Engineer: The binder covers a surface of short helices, strands and loops on a Cyanovirin-N domain-containing protein from Onygenales.

The target sequence, possibly one domain of the protein: MTRLLGFYASLLFLAPHVSAQSFPTISFGTATTCENNEYKYEWYVWLQSRDPCLDWRPLGPTALRSPCGSNFGWEDIGHFVFTDCDTESDLPRGITWVEEGMTAQCVGDTQLQRSCDAPWCGAGQVVNITTLQVCTR

The starting minibinder, 79 residues long: NASKEDIKELAALRDEYFSVRGKNDPEAKEKFLKKAEEVKKKVEDGDFKGYDEKDRERMIKMLEGYQKAIKDGKWFLNQ

Predicted starting complex, target first:
């Protein structure tokens, strides 16, 4: 019994992808904010190459939401999604760069703290940003 | 020292900054740039009396940073 297997060569067209970008280093952590004399914590994400006081993304209150599944990004770079969040701490262990189809690991890093001027909290007031995870290749 | 009215004005400007950074709207960008310049001038002229000179210098740098970020044309991506 002879069976002829016809294999069709799949034409895999790789769309041209012109990018000089490498996976950016993305920081994730918390920031304090002021509201009616009450400090609150929010999840924050920013690029390490940029000023977090100008170019940060709040991801919502730490008490009310997980950072995983949130889609965020920058116009000149694209979209990212946090993945593999620890169920107890909500800390992301992974991240995907959506347009590039690239992934990276996120690891704990609590050493960077940054202050941003916050005159809407009163004279001399700041918002403190604390890094919890850094995502990079 | 800072009045509630001054705090509200600064908070509204911050909220407007992030709103404009969240969309590609040239008219809103131009409106924000003018408003930020007006607030910067108020700081320089001695308004916001509860803020001392060190605060004022920091506020001016913050406003200039906001204006530069808006002029650079980059905005946050929403989902």
């Amino acid at each position: 019994m002879t069976r002829l297997l016809g294999f069709y060569a799949s034409l895999l067209f790789l769309a041209p992808h012109v990018s000089a970008q490498s996976f950016p280093t993305i920081s994730f952590g918390t920031a304090t904010t002021c509201e009616n004399n009450e400090y609150k914590y929010e999840w924050y994400v920013w690029l390490q190459s940029r000023d977090p006081c100008l170019d940060w993304r709040p991801l919502g209150p730490t008490a009310l939401r997980s950072p995983c599944g949130s889609n965020f990004g920058w116009e000149d770079i694209g979209h990212f999604v946090f993945t593999d969040c620890d169920t107890e701490s909500d800390l992301p262990r992974g991240i995907t760069w959506v347009e590039e189809g690239m992934t990276a690991q996120c690891v704990g890093d609590t050493q960077l703290q940054r202050s941003c001027d916050a005159p809407w909290c009163g004279a001399g007031q700041v918002v403190n940003i604390t890094t919890l995870q850094v995502c990079t290749r | 020292n800072a009045s509630k009215e001054d705090i509200k004005e600064l908070a509204a400007l911050r909220d407007e900054y992030f709103s404009v950074r969240g969309k590609n709207d040239p008219e809103a960008k131009e409106k924000f740039l003018k408003k930020a310049e007006e607030v910067k001038k108020k700081v320089e002229d001695g308004d916001f009396k509860g803020y001392d000179e060190k605060d004022r210098e920091r506020m001016i740098k913050m406003l200039e940073g906001y204006q530069k970020a808006i002029k650079d044309g980059k905005w946050f991506l929403n989902q």

How do they meet?

Analyst: Binder helices 1 and 3 lie against two target patches, one around Pro119 and Trp120, the other around Leu54 and Trp56. The binder's C-terminal loop reaches target Trp74 and its neighbors. Every structure here is computed, and every binding outcome is predicted from a modeled interface rather than measured.

Engineer: Taking the starting design as the reference, what does R14F do?

Analyst: Binder Arg14, in helix 1, rests against target Trp120. The variant is far less likely to bind, by the model. It has no reliable placement on the target, so I can only infer that a rigid ring cannot replace arginine's flexible, charged chain.

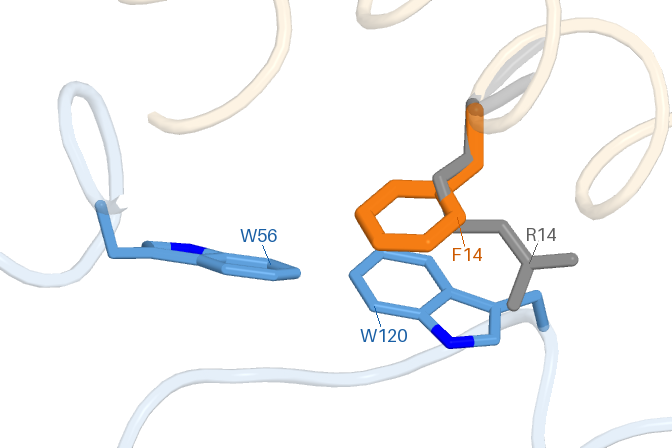
R14F, with the old side chain in gray, the new one in orange, and target Trp56 and Trp120 in blue. Here and below, any dashes link polar atoms that lie close in one sampled model; the discussion ignores those that don't recur across predictions.

Engineer: What about L10I, in the same helix?

Analyst: Leu10 touches target Pro119 and Trp120. The substitution is predicted to weaken binding greatly, leaving no dependable complex. Isoleucine is the same size but branches nearer the backbone, which suggests that shape matters here as well as hydrophobicity.

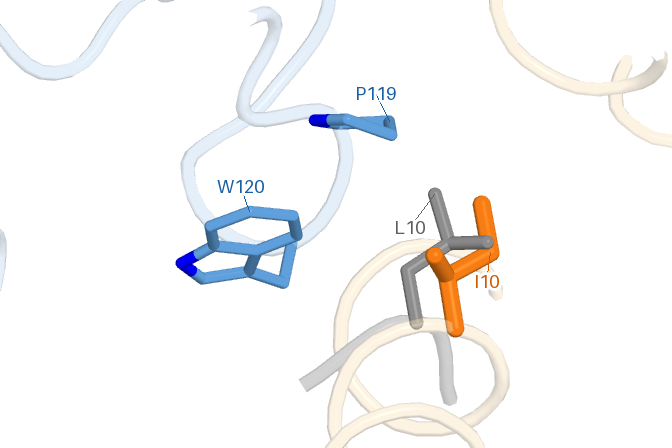
L10I beside target Pro119 and Trp120.

Engineer: And R14Y?

Analyst: This again replaces the arginine lying on target Trp120. A much weaker binder is expected, and its position is uncertain. Adding a hydroxyl to the ring apparently does not restore what arginine supplies.

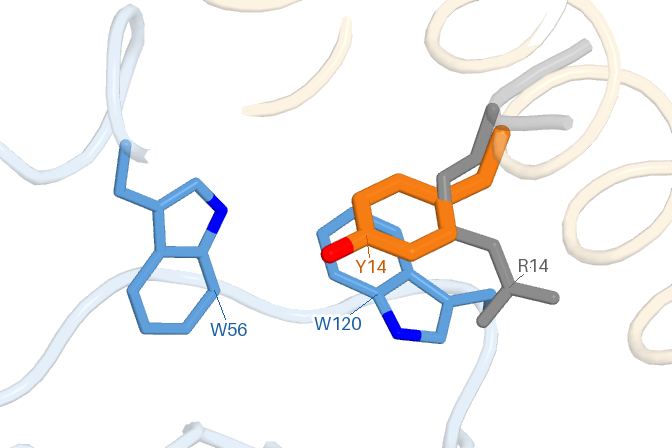
R14Y with target Trp56 and Trp120.

Engineer: How does R58Y fare?

Analyst: Arg58, in binder helix 3, lies against target Asp117 and forms a salt bridge with it. The model makes binding far less likely and offers no trustworthy arrangement. Neutral tyrosine cannot preserve the charge pair, a plausible cause.

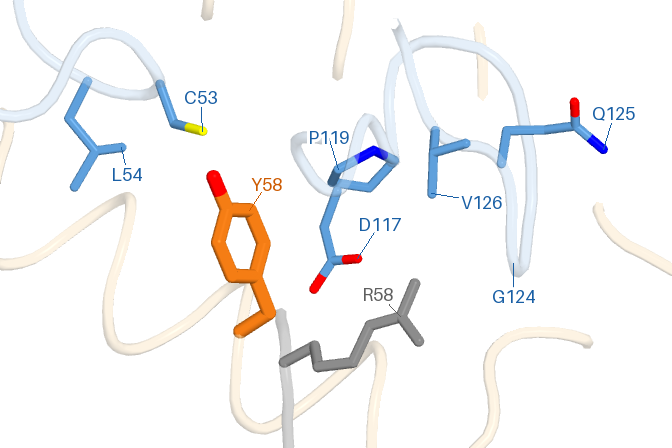
R58Y among target residues including Asp117, Pro119 and Val126.

Engineer: And M59W, next door?

Analyst: Binder Met59 contacts target Pro119. Predicted binding weakens sharply, with no settled placement to inspect. The bulky indole may not fit where methionine can bend around the proline ring.

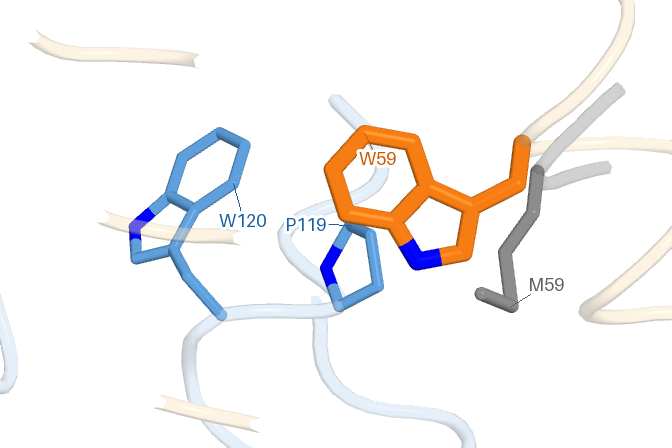
M59W near target Pro119 and Trp120.

Engineer: What happens with D55Q and L77K together?

Analyst: Binder Asp55, in helix 3, touches target Ala123 and hydrogen-bonds to the Gly124 backbone. Leu77, in the binder's terminal loop, shares a backbone hydrogen bond with target Gly73 and nestles against it, Trp74, Glu75, Gly78 and His79. The variant is expected to be a weaker binder. Gln55 touches target Ala123 and Gly124 without the hydrogen bond, while Lys77 holds no lasting contact. Either loss could be responsible.

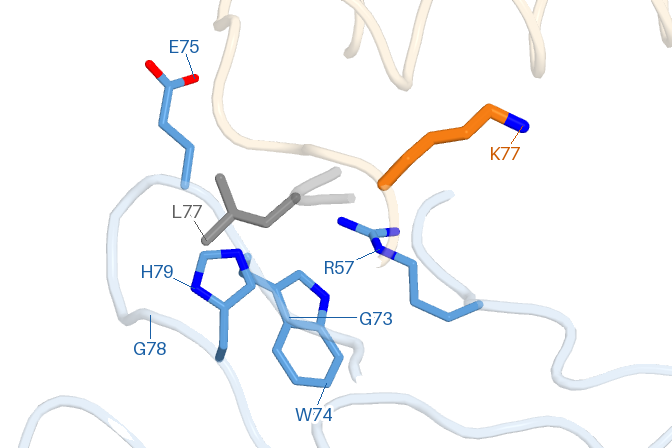
L77K with target residues including Gly73, Trp74 and Glu75.

Engineer: What about I7L with N24D?

Analyst: Ile7, in binder helix 1, meets target Trp120 and Gly122, while binder loop residue Asn24 has no consistent partner. This variant is more likely to bind, by the model, and becomes the reference, carrying both substitutions forward. Leu7 keeps only the Trp120 contact, and Asp24 still has no partner. The contacts do not explain the gain, and neither substitution can be credited alone.

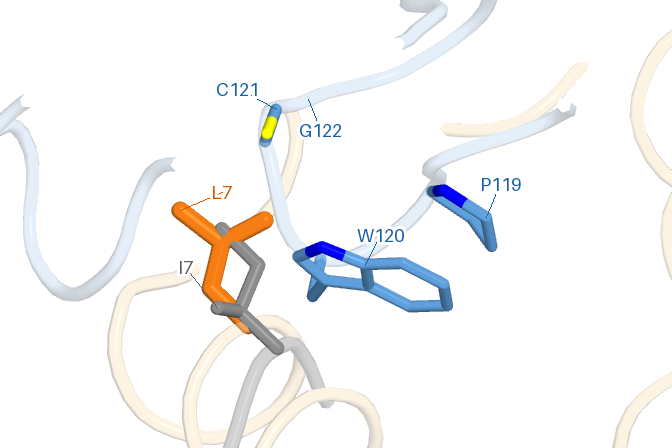
I7L beside target Pro119, Trp120, Cys121 and Gly122.

Engineer: What does L77G do on that background?

Analyst: It removes the leucine lying against target Gly73, Trp74 and their neighbors, and is predicted to weaken binding. Gly77 only grazes target Arg57. Binder Trp75 gains contact with target Trp74, and the backbone of binder Phe76 hydrogen-bonds to target Arg57, but these apparently do not make up for leucine's packing.

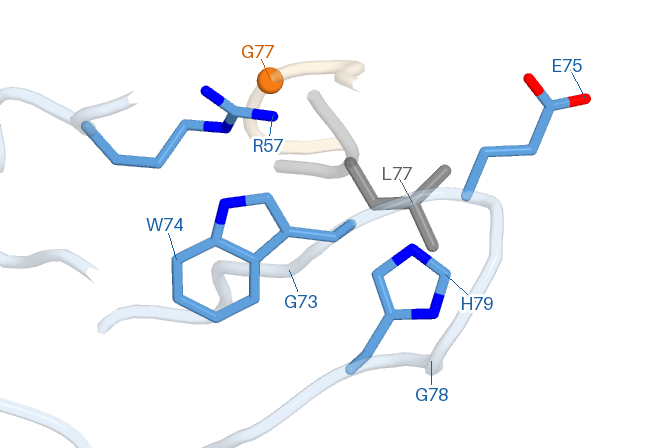
L77G with target residues including Arg57, Gly73 and Trp74.

Engineer: And R14E combined with L77N?

Analyst: Binder Arg14 sits on target Trp120, and binder Leu77 on the Trp74 patch. The pair is expected to give a far weaker binder, with no credible docked structure. Reversing one charge and losing a hydrophobic side chain could both contribute, but their effects cannot be separated.

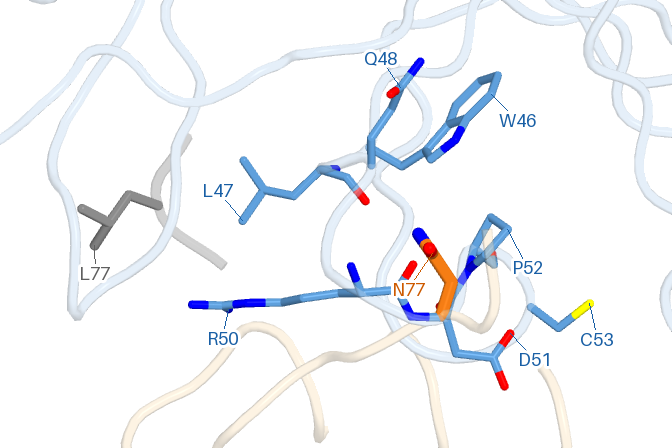
L77N, with the variant overlaid on the earlier design's pose, near target residues including Trp46, Arg50 and Asp51.

Engineer: What about R14A alone?

Analyst: The side chain touching target Trp120 shrinks to a methyl group. By the model, binding is much less likely, and no clear binding position emerges. Alanine suits helices and should not crowd anything, so the loss of arginine's reach or charge is the likelier problem.

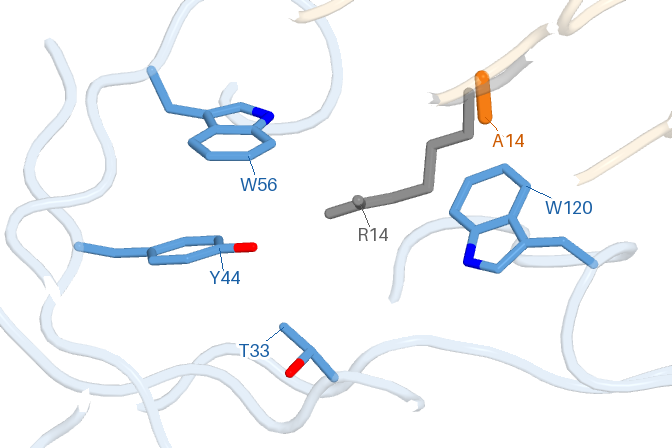
R14A with target Thr33, Tyr44, Trp56 and Trp120.

Engineer: How do Y17L and G73R fare together?

Analyst: Tyr17, in binder helix 1, hydrogen-bonds to the backbone of target Leu54, and binder loop residue Gly73 brushes target Glu75. The prediction is much weaker binding. Leu17 has no stable contact, Arg73 just reaches target Asp76, and the binder shifts. Its Arg14 gains a salt bridge to target Glu35 and its Trp75 meets target Leu54, but it loses the hydrogen bond to target Gly124 and packing on Asp117 and Trp74. Losing the tyrosine hydroxyl may release an anchor, though G73R could also contribute.

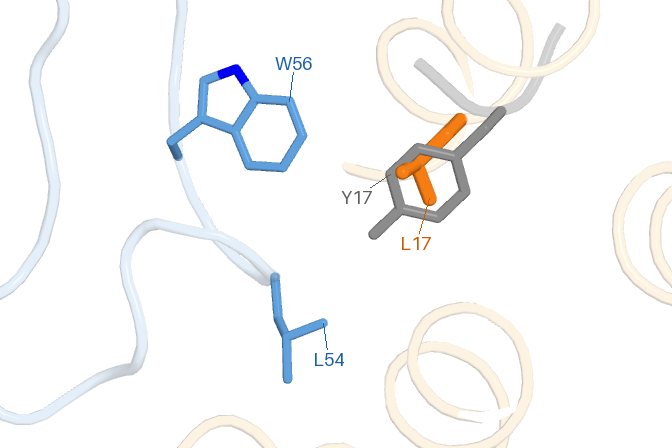
Y17L beside target Leu54 and Trp56.

Engineer: What does F18V do?

Analyst: Phe18, in binder helix 1, leans on target Trp56. The substitution is predicted to strengthen binding greatly, and this variant becomes the reference. Val18 still touches Trp56, and the binder resettles: its Tyr17 now lies against target Leu54 and Trp56, and its Arg21 hydrogen-bonds to the Trp56 backbone. Binder Ala11 and Leu77 lose their packing on target Trp120 and Trp74, respectively. The smaller side chain probably lets its neighbors approach more closely.

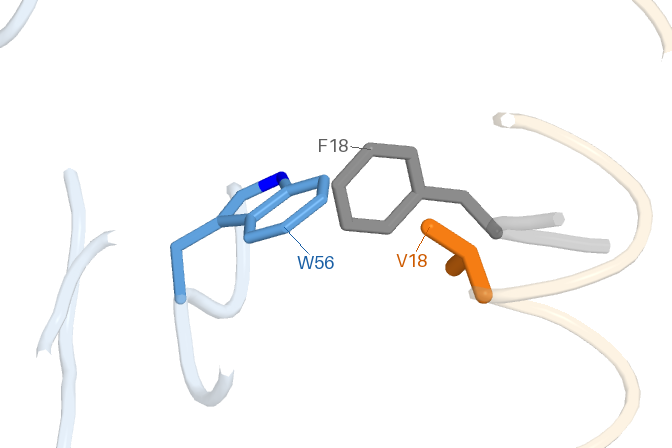
F18V beside target Trp56.

Engineer: And W75S?

Analyst: In this reference, binder loop residue Trp75 covers target Arg50, Leu54 and Asp55, with a backbone-to-backbone hydrogen bond to Asp51. The variant is less likely to bind, by the model. Ser75 keeps no persistent contact and the binder moves, suggesting that the broad indole holds this loop in place.

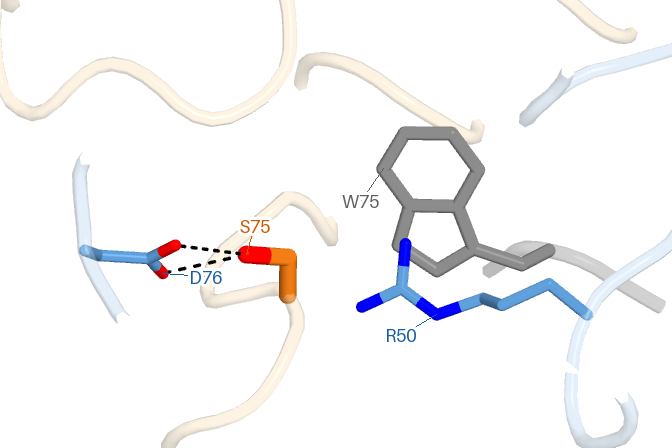
W75S, with the old binder overlaid on the new pose, near target Arg50 and Asp76.

Engineer: What about R14W?

Analyst: Binder Arg14 now touches both target Trp56 and Trp120. A far weaker binder is expected, with no reliable complex. Three aromatic residues and alanine all fare poorly here, so a long, positive side chain seems important, perhaps through cation-pi attraction to the tryptophans.

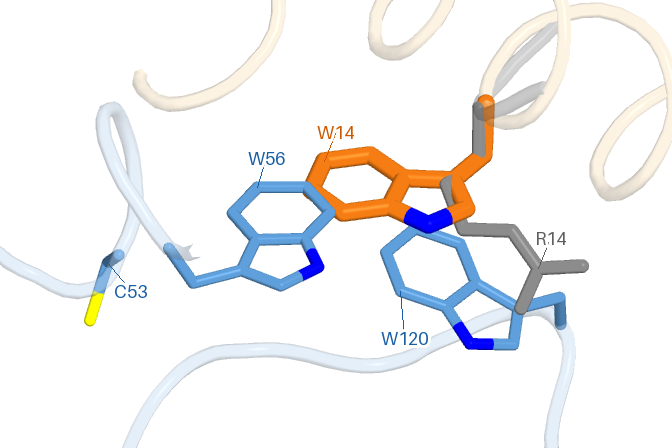
R14W, with the variant overlaid on the earlier design's pose, near target Cys53, Trp56 and Trp120.

Engineer: And L7Y?

Analyst: Binder Leu7 rests on target Trp120. Tyrosine makes binding far less likely, by the model. It touches target Trp120 and Gly122, as isoleucine does in the starting design, so the contacts alone give no explanation. The larger, more polar side chain may fit poorly.

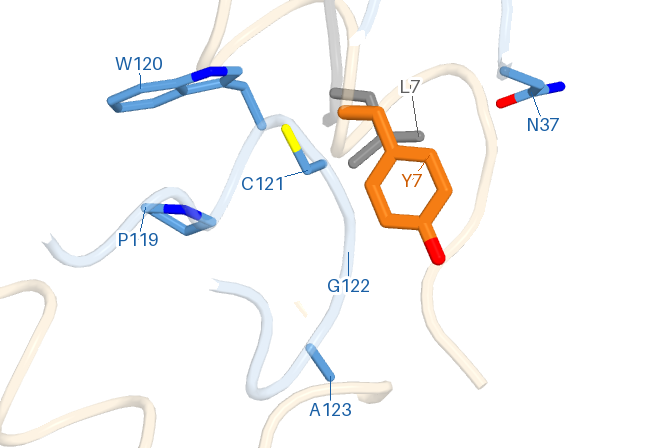
L7Y among target residues including Trp120 and Gly122.

Engineer: What happens with A11P plus Y51F?

Analyst: Ala11, in binder helix 1, lightly touches target Trp120. Binder loop residue Tyr51 hydrogen-bonds to the backbone of target Pro119 and lies against Pro119, Gly122 and Ala123. Together the substitutions are predicted to weaken binding severely, leaving the placement unresolved. Proline may distort the helix, and phenylalanine lacks the hydrogen-bonding hydroxyl. Either or both could matter.

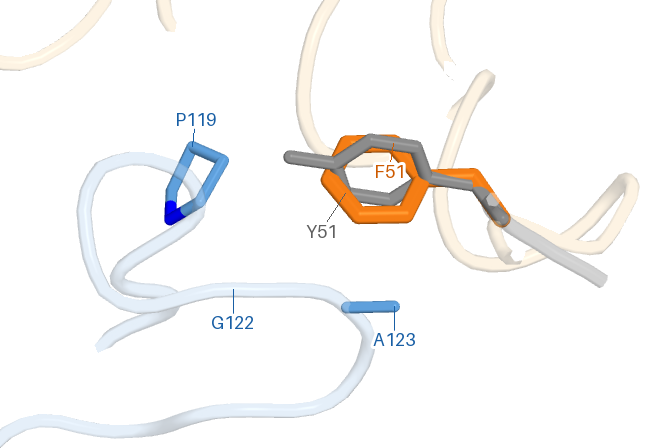
Y51F with target Pro119, Gly122 and Ala123.

Engineer: How about R58K with G65L?

Analyst: Both are in binder helix 3, where Arg58 makes the salt bridge to target Asp117 and Gly65 skims target Leu54. This variant is expected to bind more weakly. Lys58 touches Asp117 without the bridge, and Leu65 settles against Leu54. Binder Arg14 gains a salt bridge to target Glu35, but binder Asp15 also comes near that negative charge. The lost bridge or the new repulsion may outweigh the gains, though neither substitution is isolated.

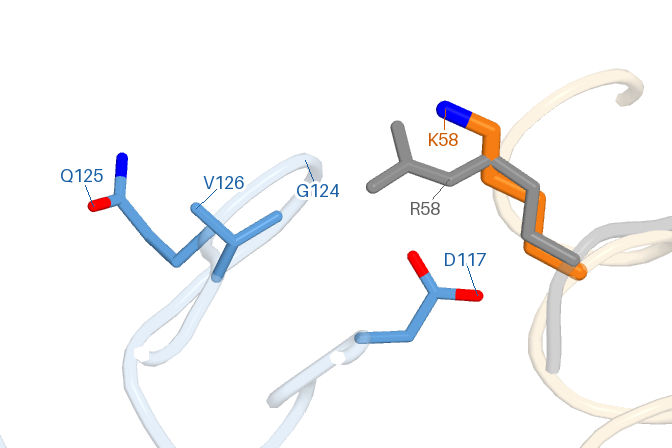
R58K with target Asp117, Gly124, Gln125 and Val126.

Engineer: What does G22K do?

Analyst: Gly22, in binder helix 1, makes only glancing contact with target Glu75. The model rates this variant much less likely to bind. Lys22 finds no regular partner, and the binder shifts. Its Trp75 engages target Glu75, and its Lys74 nears the like charge of target Arg50. Binder Tyr17 loses its packing on target Leu54, and binder Arg21 its hold on target Trp56. A long side chain here may block the seating gained with F18V.

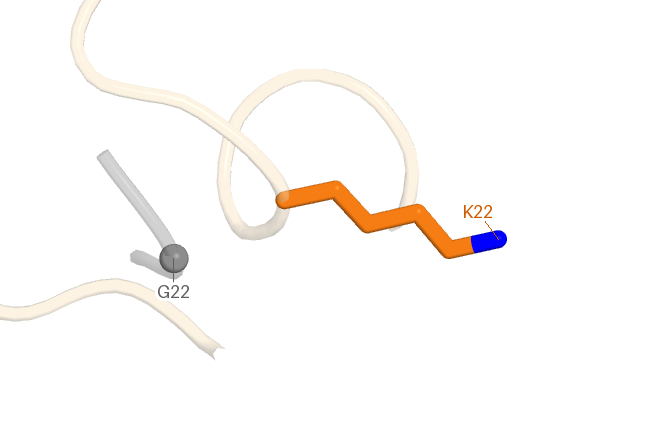
G22K, with no target residue near enough to be drawn.

Engineer: And N78K?

Analyst: Asn78, in the binder's terminal loop, has no sustained target contact. The substitution is predicted to weaken binding. Lys78 has none either, and although binder Arg14 gains a salt bridge to target Glu35, the contacts leave the decline unexplained.

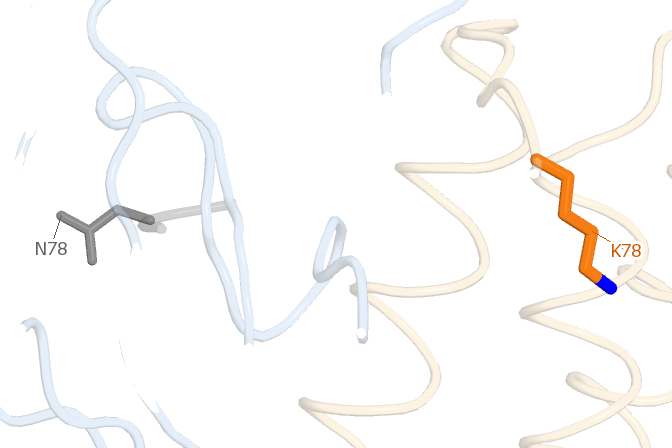
N78K, with the old binder overlaid on the new pose and no target residue close enough to show.

Engineer: Which design is best overall?

Analyst: The one carrying I7L, N24D and F18V. It is expected to be a far stronger binder than the starting design, and its interface is modeled with confidence.

Its sequence: NASKEDLKELAALRDEYVSVRGKDDPEAKEKFLKKAEEVKKKVEDGDFKGYDEKDRERMIKMLEGYQKAIKDGKWFLNQ

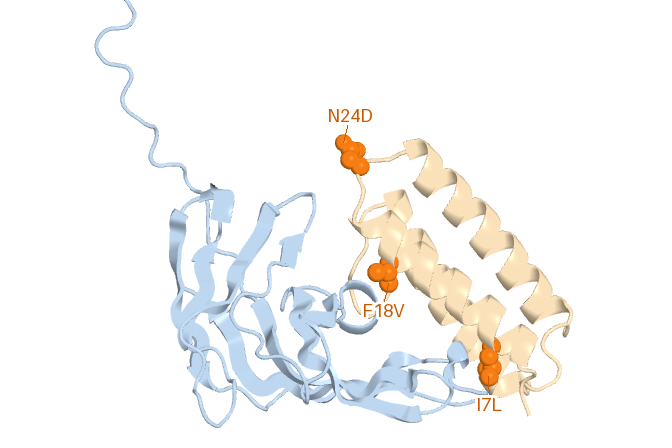
The final complex, with the target in pale blue, the binder in pale orange and the side chains changed by I7L, N24D and F18V as orange spheres.

Engineer: So what does this target want from a binder?

Analyst: Around target Pro119 and Trp120, the predictions favor nonaromatic hydrophobic side chains: binder Leu7, Leu10 and Met59, alongside the untested Met62. Binder Tyr51 adds a hydrogen bond to the target backbone. Arginine is favored at binder position 14, against both target tryptophans, and at 58, paired with target Asp117.

Around target Leu54 and Trp56, they favor a small hydrophobic residue at binder position 18 and glycine over lysine at 22, with binder Tyr17 and Arg21 hydrogen-bonding to the target backbone. Binder Trp75 supplies a broad ring against target Arg50, Leu54 and Asp55.

They argue against aromatic rings at binder positions 7, 14, 58 and 59, isoleucine at 10, and small side chains at 14 or 75. Variants that remove the hydroxyl at 17 or 51 also do poorly, although each carries another substitution. An added contact appears to be worth little if it costs the packing and polar anchors that seat the binder on both patches.